# Designing a minibinder against a GntR family regulator

The target is a GntR family transcriptional regulator from the Terrabacteria group, or possibly one domain of it. Its binding site is a largely hydrophobic helical surface bordered by loops that carry polar and charged side chains.

Target sequence: MIQISYKDSRPIHEQVEDGIRRLVVSGALVPGEQLPSVRELASTLAINPNTIARAYRELEMQGYVCKVAGKGSFVSEGVPDDHQRITDLRSAFDEIATELLYLGIDLAALKKQLDKLACAMGGEGQND

The starting binder has 66 residues: SEEEEEAEREARERFERILAEIKRIGGTNGKIMAELYKMLLENNDFEGVSPELREEMLRRLDEILQ

In silico complex, binder last:
């Protein structure tokens, strides 16, 4: 059993949920790929299976993962339709961006950073 | 201390078992497990895991992910 410290105050199930979501968003997990079973992931990493199950349920509710009866869990084929998460992310982005602007970061620099992020997600050109 | 050395030995044995299982599974599932384990190591303190052991564990997980 993994013992949690003060280094990250979030519950392990939220950390696992966030980790898998990041793998999907980054493209390390692509739509249609199969995830390890709850039991396999839990036993391999020595994490409570209820913790893994909870993380998978949250990802399913958010639209990142879908469960296929008799087959297991897979990365969803579509873009997650999670309006609440989008709202929360927009609020967090606004707060961060506002403080950066207050601290004197040039607006053109922020726009350039967004363009770079969009390109990295497979936007323009062939540079990979 | 001898108690700290024993705890670190136990943590290392656990790591070796986890790493061996990740390698046995392989493929996409093995990489998912390695990424998740790496994230947990970066964000949590584990009993018996010294800073030196943590760095070794992270380095070896990175090798699997490359």
């Amino acid at each position: 059993m993994i013992q949690i410290s003060y280094k990250d105050s979030r519950p392990i199930h939220e950390q696992v949920e966030d980790g898998i979501r990041r793998l999907v968003v980054s493209g390390a997990l692509v739509p249609g790929e199969q995830l390890p079973s709850v039991r396999e992931l839990a036993s391999t990493l020595a994490i409570n299976p209820n913790t893994i199950a909870r993380a998978y349920r949250e990802l399913e509710m958010q639209g990142y993962v879908c469960k296929v009866a008799g087959k297991g869990s897979f990365v969803s084929e579509g873009v997650p339709d999670d309006h609440q998460r989008i709202t929360d992310l927009r609020s967090a982005f606004d707060e961060i961006a506002t403080e950066l602007l207050y601290l004197g970061i040039d607006l053109a620099a922020l726009k350039k950073q967004l363009d770079k992020l969009a390109c990295a997600m497979g936007g323009e050109g062939q540079n990979d | 201390s001898e108690e700290e050395e024993e705890a670190e030995r136990e943590a290392r044995e656990r790591f070796e078992r986890i790493l061996a299982e990740i390698k046995r599974i392989g493929g996409t599932n093995g990489k998912i497990m390695a990424e998740l384990y790496k994230m947990l190591l970066e964000n949590n303190d584990f009993e018996g895991v010294s800073p030196e052991l943590r760095e070794e564990m992270l380095r070896r997980l990175d090798e699997i992910l490359q």

The binder's second helix lays Ile32, Met33, Leu36 and Leu40 across a target surface that includes Ile12, Ile20, Leu23, Pro36 and Leu41. Its first helix meets target Thr44 and Leu45, while the loop after its second helix reaches target Ser5 and Gln15.

All structures here are predicted, and every binding outcome is computed from them rather than measured. Each design is made from the current lead, the best design so far, and compared with it. Substitutions always refer to the binder.

## I32M, M33V and N43S

Model output for I32M, M33V and N43S: impaired binding to the target. In the second helix, Met32 adds contacts with target Ile20 and Leu35, but the shorter Val33 gives up target Pro36 and Glu40 while gaining Leu45. Ser43 loses the backbone hydrogen bond that Asn43 makes with target Asp8. These losses may outweigh the new packing, and the starting design remains the current lead.

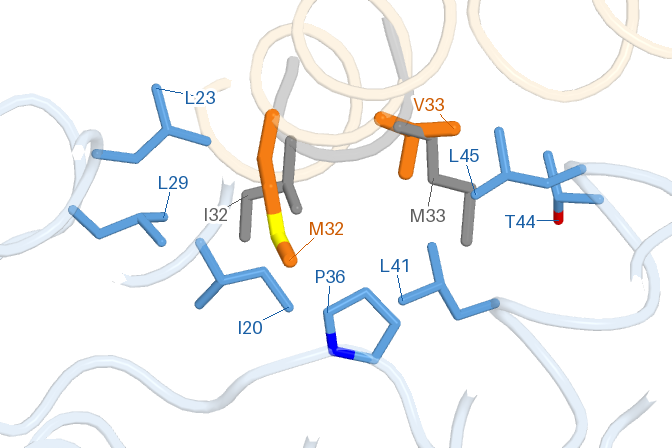
I32M and M33V near target Leu23, Pro36 and Leu41, with old side chains gray, new ones orange and target residues blue. Throughout, dashed lines are the polar contacts of just the one model drawn; only those that persist from model to model count as bonds in the text.

## T28K

Now, when it comes to T28K, predicted binding gets better. Thr28, in the binder's second helix, only grazes target Leu29 and Glu33. Lysine forms a salt bridge with Glu33 and a hydrogen bond to the backbone of target Ala28. Its length and positive charge probably let it reach partners that threonine cannot. Elsewhere, binder Ile25 gains packing against target Thr44, and binder Leu40 loses target Ile47. T28K is carried forward.

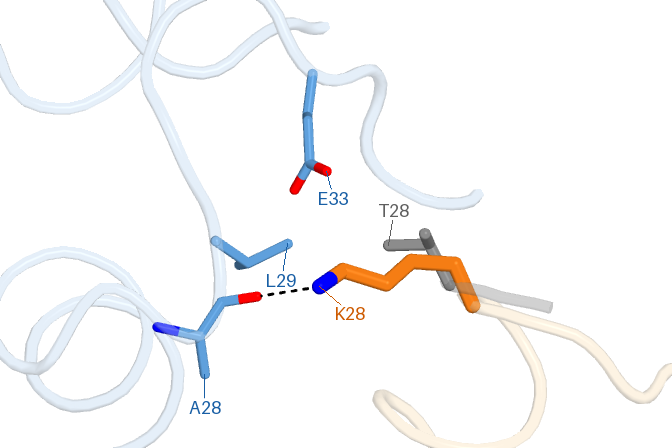
T28K with target Ala28, Leu29 and Glu33.

## R14S, N44Y and D45W

When R14S, N44Y and D45W are introduced, the predicted complex is far weaker, with no reliable binding arrangement. In the current lead, binder Arg14 rests against target Ile2, while loop residues Asn44 and Asp45 hydrogen-bond to target Gln15 and the Ser5 backbone, respectively. Two bulky aromatics may disrupt this polar loop, though no substitution can be singled out.

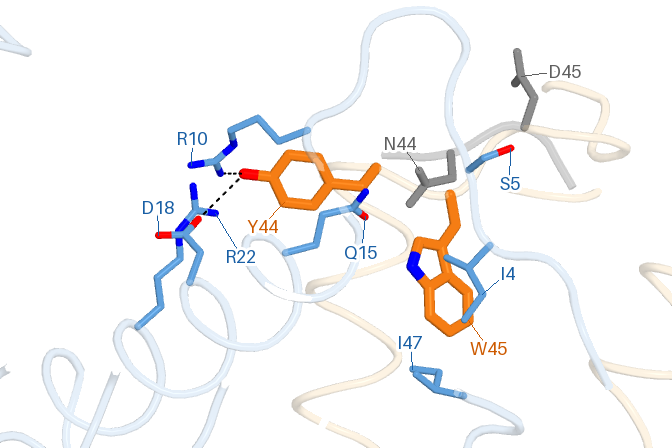
N44Y and D45W near target Ile4, Ser5 and Gln15.

## E21S

The model reports greatly impaired binding for E21S. Glu21, in the binder's first helix, packs against target Thr44, which serine scarcely reaches. Glutamate's carbon chain can provide packing despite its charged tip, and it also favors a helix more than serine does. Either property could matter here.

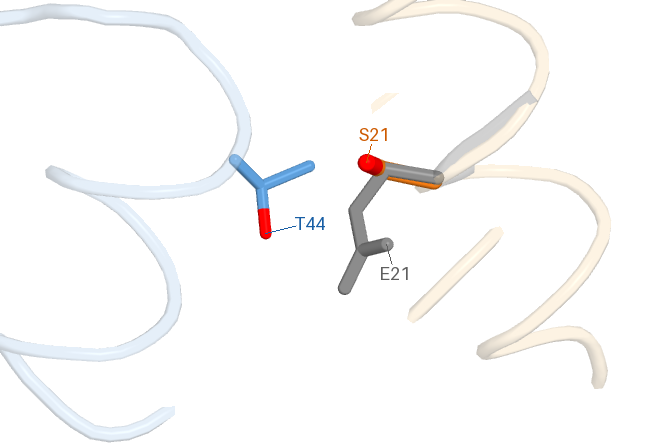
E21S beside target Thr44.

## E42Q

With E42Q, predicted binding stays about where it was. Glu42, late in the binder's second helix, has no lasting target contact, and glutamine only brushes target Tyr6. A salt bridge appears between binder Asp45 and target Lys7 without evident benefit. The charge at position 42 seems dispensable, and the current lead is unchanged.

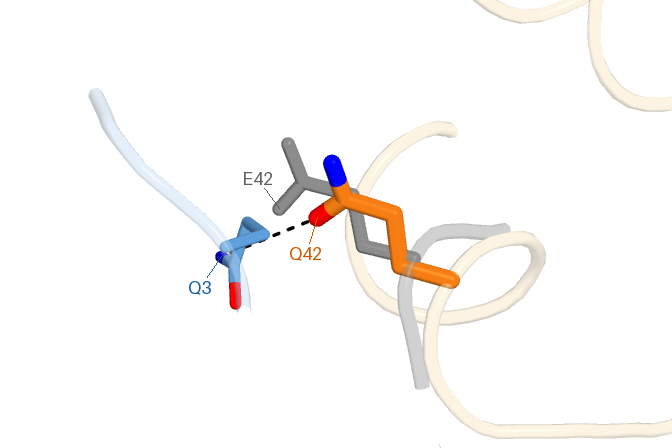
E42Q with target Gln3.

## E35D

When E35D is introduced, the modelled complex is essentially no different. Both acids pack against target Leu23 from the binder's second helix, which may explain why shortening is tolerated. Target Lys7 pairs with binder Asp45 but also lies near the like charge of binder Arg54. Glu35 is retained.

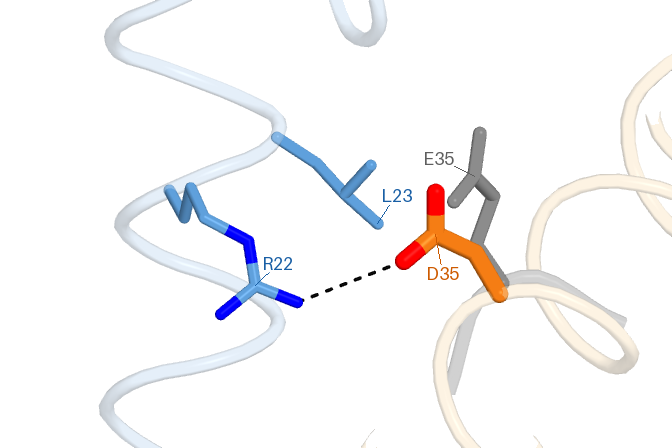
E35D beside target Arg22 and Leu23.

## N29D

Model output for N29D: severely impaired binding, with no dependable placement on the target. Asn29, early in the binder's second helix, packs against target Pro36. Aspartate has nearly the same shape, so chemistry is the likelier cause: a negative charge may be costly against a nonpolar proline ring with target Glu40 nearby.

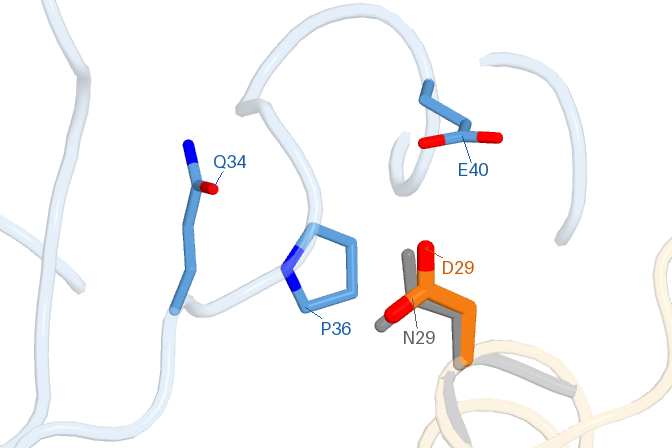
N29D near target Gln34, Pro36 and Glu40.

## E10N, N43A and E47K

As for E10N, N43A and E47K, predicted binding gets much worse, and the binder's position becomes uncertain. In the current lead, binder Glu10 makes no stable contact, Asn43 just touches target Gln15, and Glu47 just touches target Gln3. Such light contacts do not explain the result.

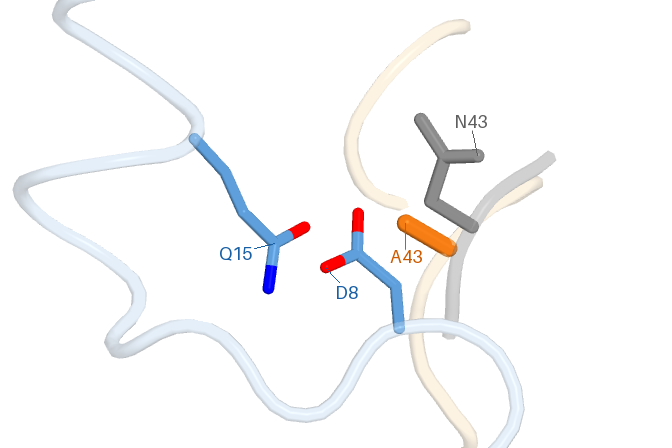
N43A near target Asp8 and Gln15.

## E2A, R14D and I25V

When E2A, R14D and I25V enter the first helix, the predicted complex is about as tight as before. Position 2 stays clear of the target, Asp14 loses arginine's contact with target Ile2, and the smaller Val25 draws back from target Glu40 and Thr44. These contacts appear expendable, unless the effects offset one another. The current lead stays.

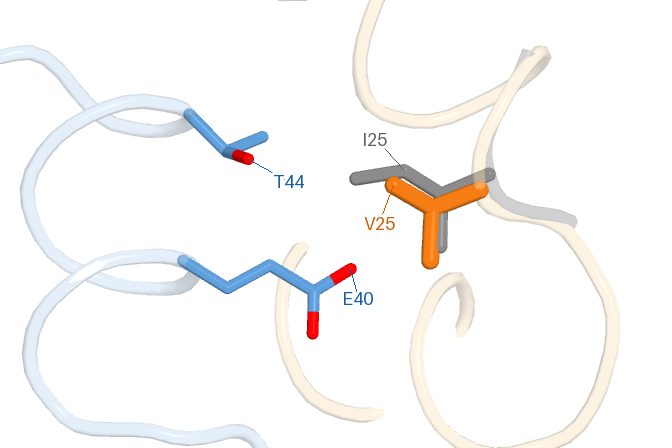
I25V beside target Glu40 and Thr44.

## E35Y, L36S and D45A

For E35Y, L36S and D45A, the model gives sharply impaired binding and no trustworthy complex. Binder Leu36 normally packs against target Gly19, Ile20 and Leu41, a nonpolar patch that a small, polar serine would probably fill poorly. However, binder Glu35 on target Leu23 and binder Asp45 at target Ser5 also change, so the cause is unresolved.

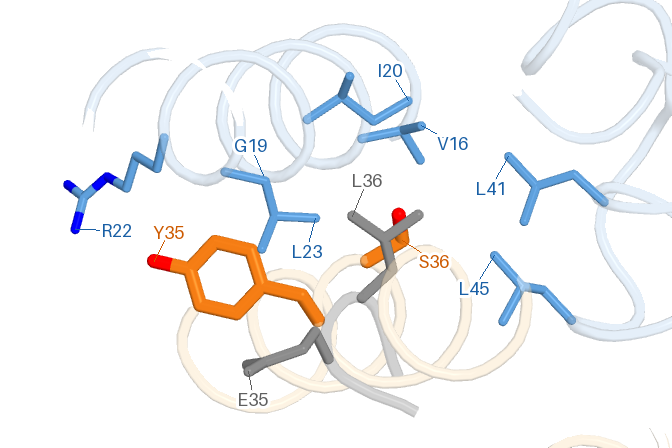
L36S and E35Y near target Gly19, Ile20, Leu23 and Leu41.

## R14M

Turning to R14M, computed binding holds roughly steady. This first-helix position trades packing on target Ile2 for a glancing contact with target Ala46, and the salt bridge from binder Asp45 to target Lys7 reappears. Arginine seems to contribute little, but methionine offers no gain and is not kept.

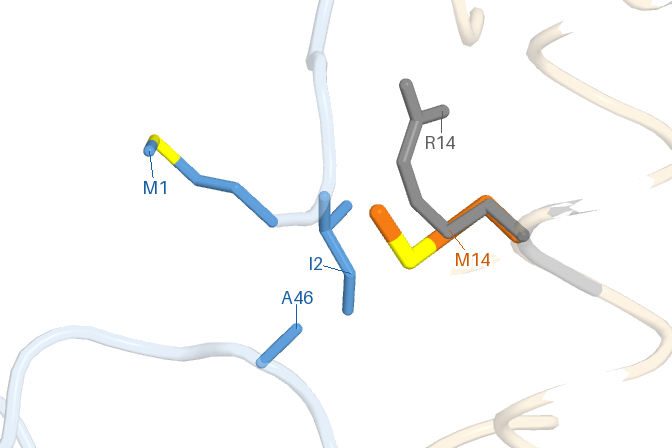
R14M with target Met1, Ile2 and Ala46.

## N29D, L36Y and L40Y

When N29D, L36Y and L40Y are introduced, the modelled complex is much weaker and its geometry unreliable. Tyrosines could crowd the surfaces under binder Leu36 and Leu40, the latter formed by target Ile12 and Gln15. Yet N29D alone, beside target Pro36, already causes a large predicted loss, so this design says little about either tyrosine.

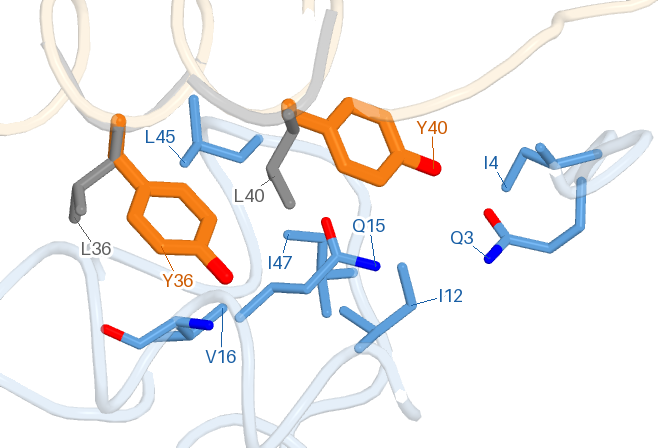
L36Y and L40Y laid onto the current lead's pose, near target Ile12, Gln15, Val16 and Leu45.

## E10D, D45L and F46Y

Model output for E10D, D45L and F46Y: heavily impaired binding, without a well-defined arrangement. Binder Glu10 has no regular partner, but in the loop, Asp45 bonds backbone to backbone with target Ser5 and Phe46 packs against target Ile4. Leucine might reshape the loop, or tyrosine's hydroxyl might suit a nonpolar contact poorly. This design cannot separate those possibilities.

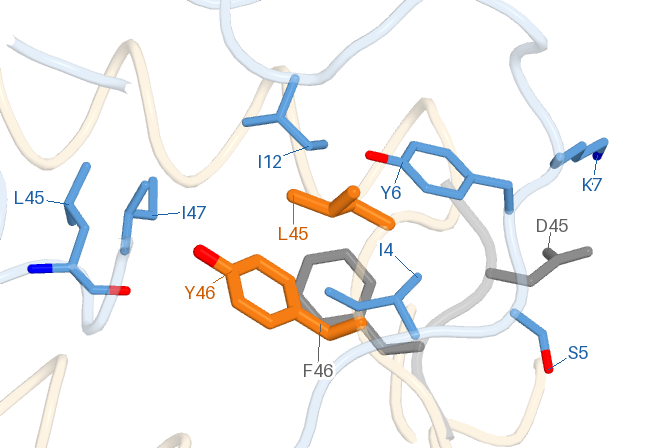
D45L and F46Y laid onto the current lead's pose, near target Ile4, Ser5 and Lys7.

## I22E

When it comes to I22E, predicted binding gets far worse. Ile22, in the binder's first helix, touches target Thr44 and Leu45 only lightly, and glutamate keeps neither contact. The effect spreads: binder Ile18 loses target Leu45, and binder Met33 loses target Pro36 and Glu40. Isoleucine probably supports the hydrophobic packing that positions these neighbors, a role poorly suited to a charged residue.

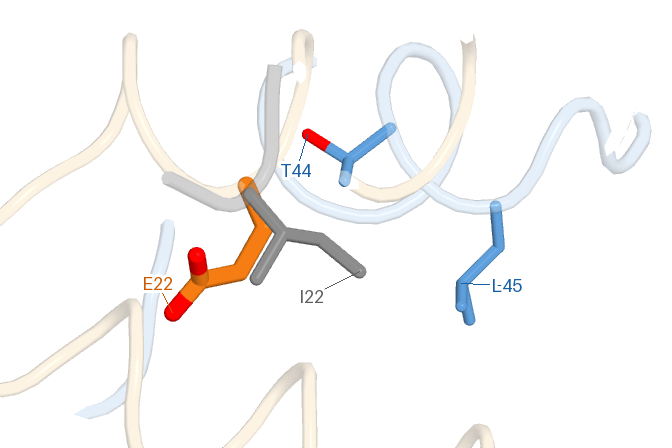
I22E near target Thr44 and Leu45.

## R14I, I18R and L36F

With R14I, I18R and L36F in place, the predicted complex is far weaker, and no convincing fit emerges. Binder position 14, near target Ile2, has tolerated other changes, making the remaining two likelier causes. Arg18 brings charge where isoleucine packs against target Leu45, and Phe36 may be too bulky for the patch at target Gly19, Ile20 and Leu41.

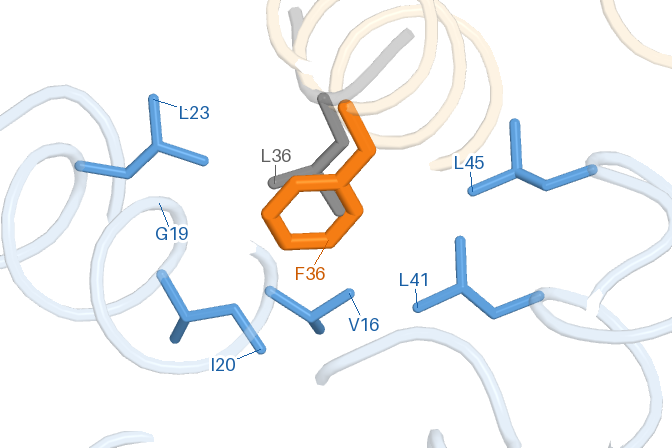
L36F among target Val16, Gly19, Ile20 and Leu41.

## E5A, I25V and Y37M

The model reports improved binding for E5A, I25V and Y37M. Binder position 5 remains away from the target, and Val25 again loosens contact with target Glu40 and Thr44. In the second helix, Met37 preserves tyrosine's packing on target Leu45, which binder Ile22 now packs against too. Flexible methionine may let the binder settle more closely around this leucine, although no design tests it alone. All three substitutions enter the current lead.

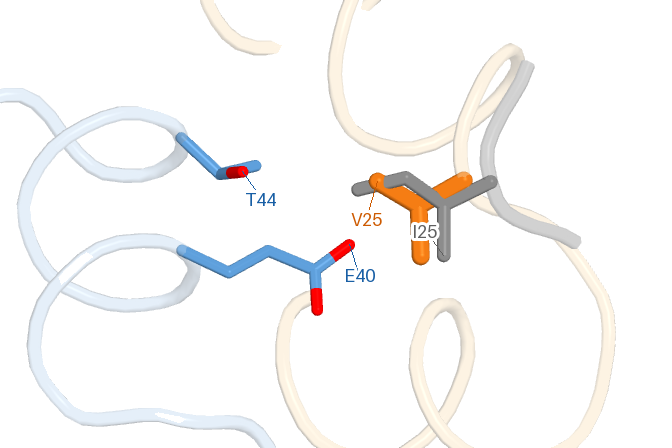
I25V next to target Glu40 and Thr44.

## I18T, L36R and E47Y

For I18T, L36R and E47Y, predicted binding drops steeply, leaving the binder's placement in doubt. Binder Glu47 has no persistent contact in the current lead. Thr18, however, offers less nonpolar surface to target Leu45, and Arg36 would put a charge against target Ile20 and Leu41. Either could plausibly undermine the hydrophobic interface.

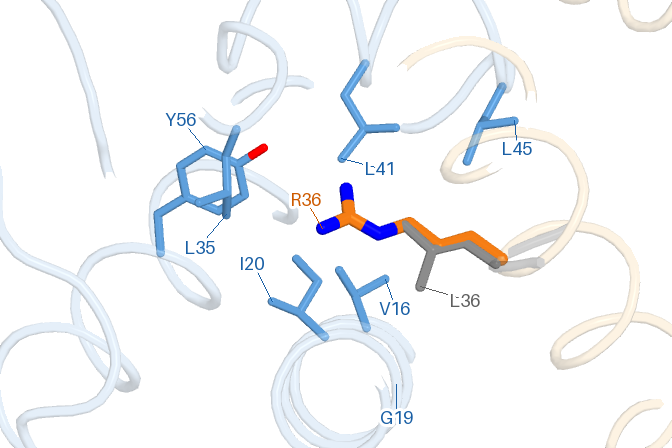
L36R laid onto the current lead's pose, near target Gly19, Ile20 and Leu41.

## E4A, E21S and M57Q

When E4A, E21S and M57Q are introduced, the modelled complex is weaker. Binder positions 4 and 57 have no sustained target contact before or after. Ser21 still packs against target Thr44 this time, and binder Asp45 pairs with target Lys7, so contacts do not explain the loss. E21S is a suspect given its earlier result, though this decline is smaller.

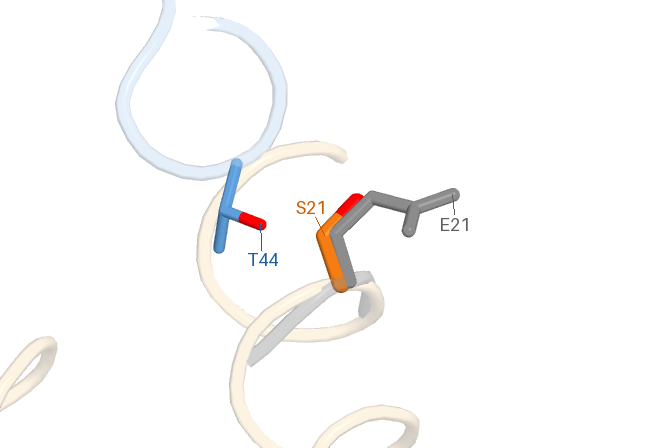
E21S next to target Thr44.

## N43D

Model output for N43D: strongly impaired binding. In the current lead, Asn43 ends the binder's second helix, packing against target Asp8 and bonding to its backbone. Aspartate loses both contacts and makes a backbone hydrogen bond to target Ser9 instead, while binder Met39 shifts from target Gln15 to Arg22. Asparagine appears to fit this edge particularly well, and repulsion from Asp8 may add to the cost of aspartate.

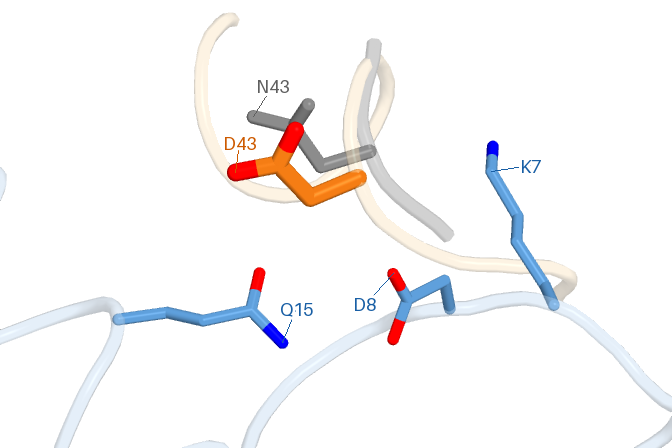
N43D near target Lys7, Asp8 and Gln15.

## The best design

The best design combines T28K with E5A, I25V and Y37M. It has a confidently modelled interface and is predicted to bind far better than the starting design.

Final sequence: SEEEAEAEREARERFERILAEIKRVGGKNGKIMAELMKMLLENNDFEGVSPELREEMLRRLDEILQ

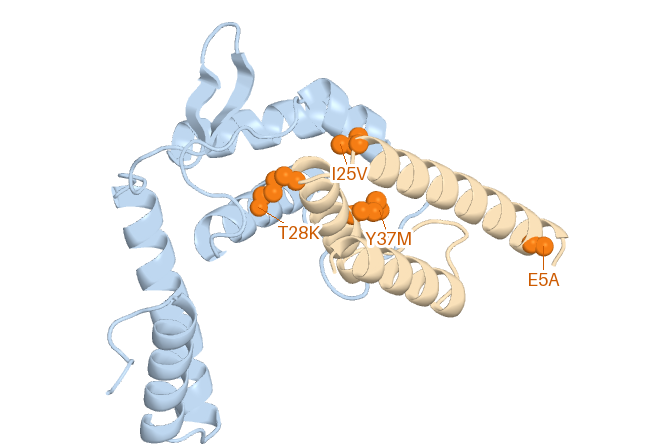
The whole final complex, with the target pale blue, the binder pale orange and side chains that differ from the start as orange spheres.

## What this target wants from a binder

The predictions favor a hydrophobic center built on the binder's second helix: Ile32 against target Leu29 and Pro36, Met33 against Pro36 and Leu41, Leu36 against Gly19, Ile20 and Leu41, and Met39 and Leu40 around Gln15. Binder Ile18, Ile22 and Met37 supply nonpolar packing around target Leu45, while the long Glu21 is preferred to serine at target Thr44.

At the edges, the predictions favor a long, positive side chain at binder position 28 to reach target Glu33 and the Ala28 backbone. They also favor neutral asparagines at positions 29 and 43, beside target Pro36 and Asp8. Binder Asn44 retains its hydrogen bond to target Gln15. Positions 14, 35 and 42 tolerate some changes without predicted gain.

The clearest things to avoid are negative charges at binder positions 22, 29 and 43, and serine at 21, each of which causes a large predicted loss on its own. Every design replacing Leu36 or Asp45 also fares much worse, though always alongside other substitutions, so keeping them is a more tentative preference.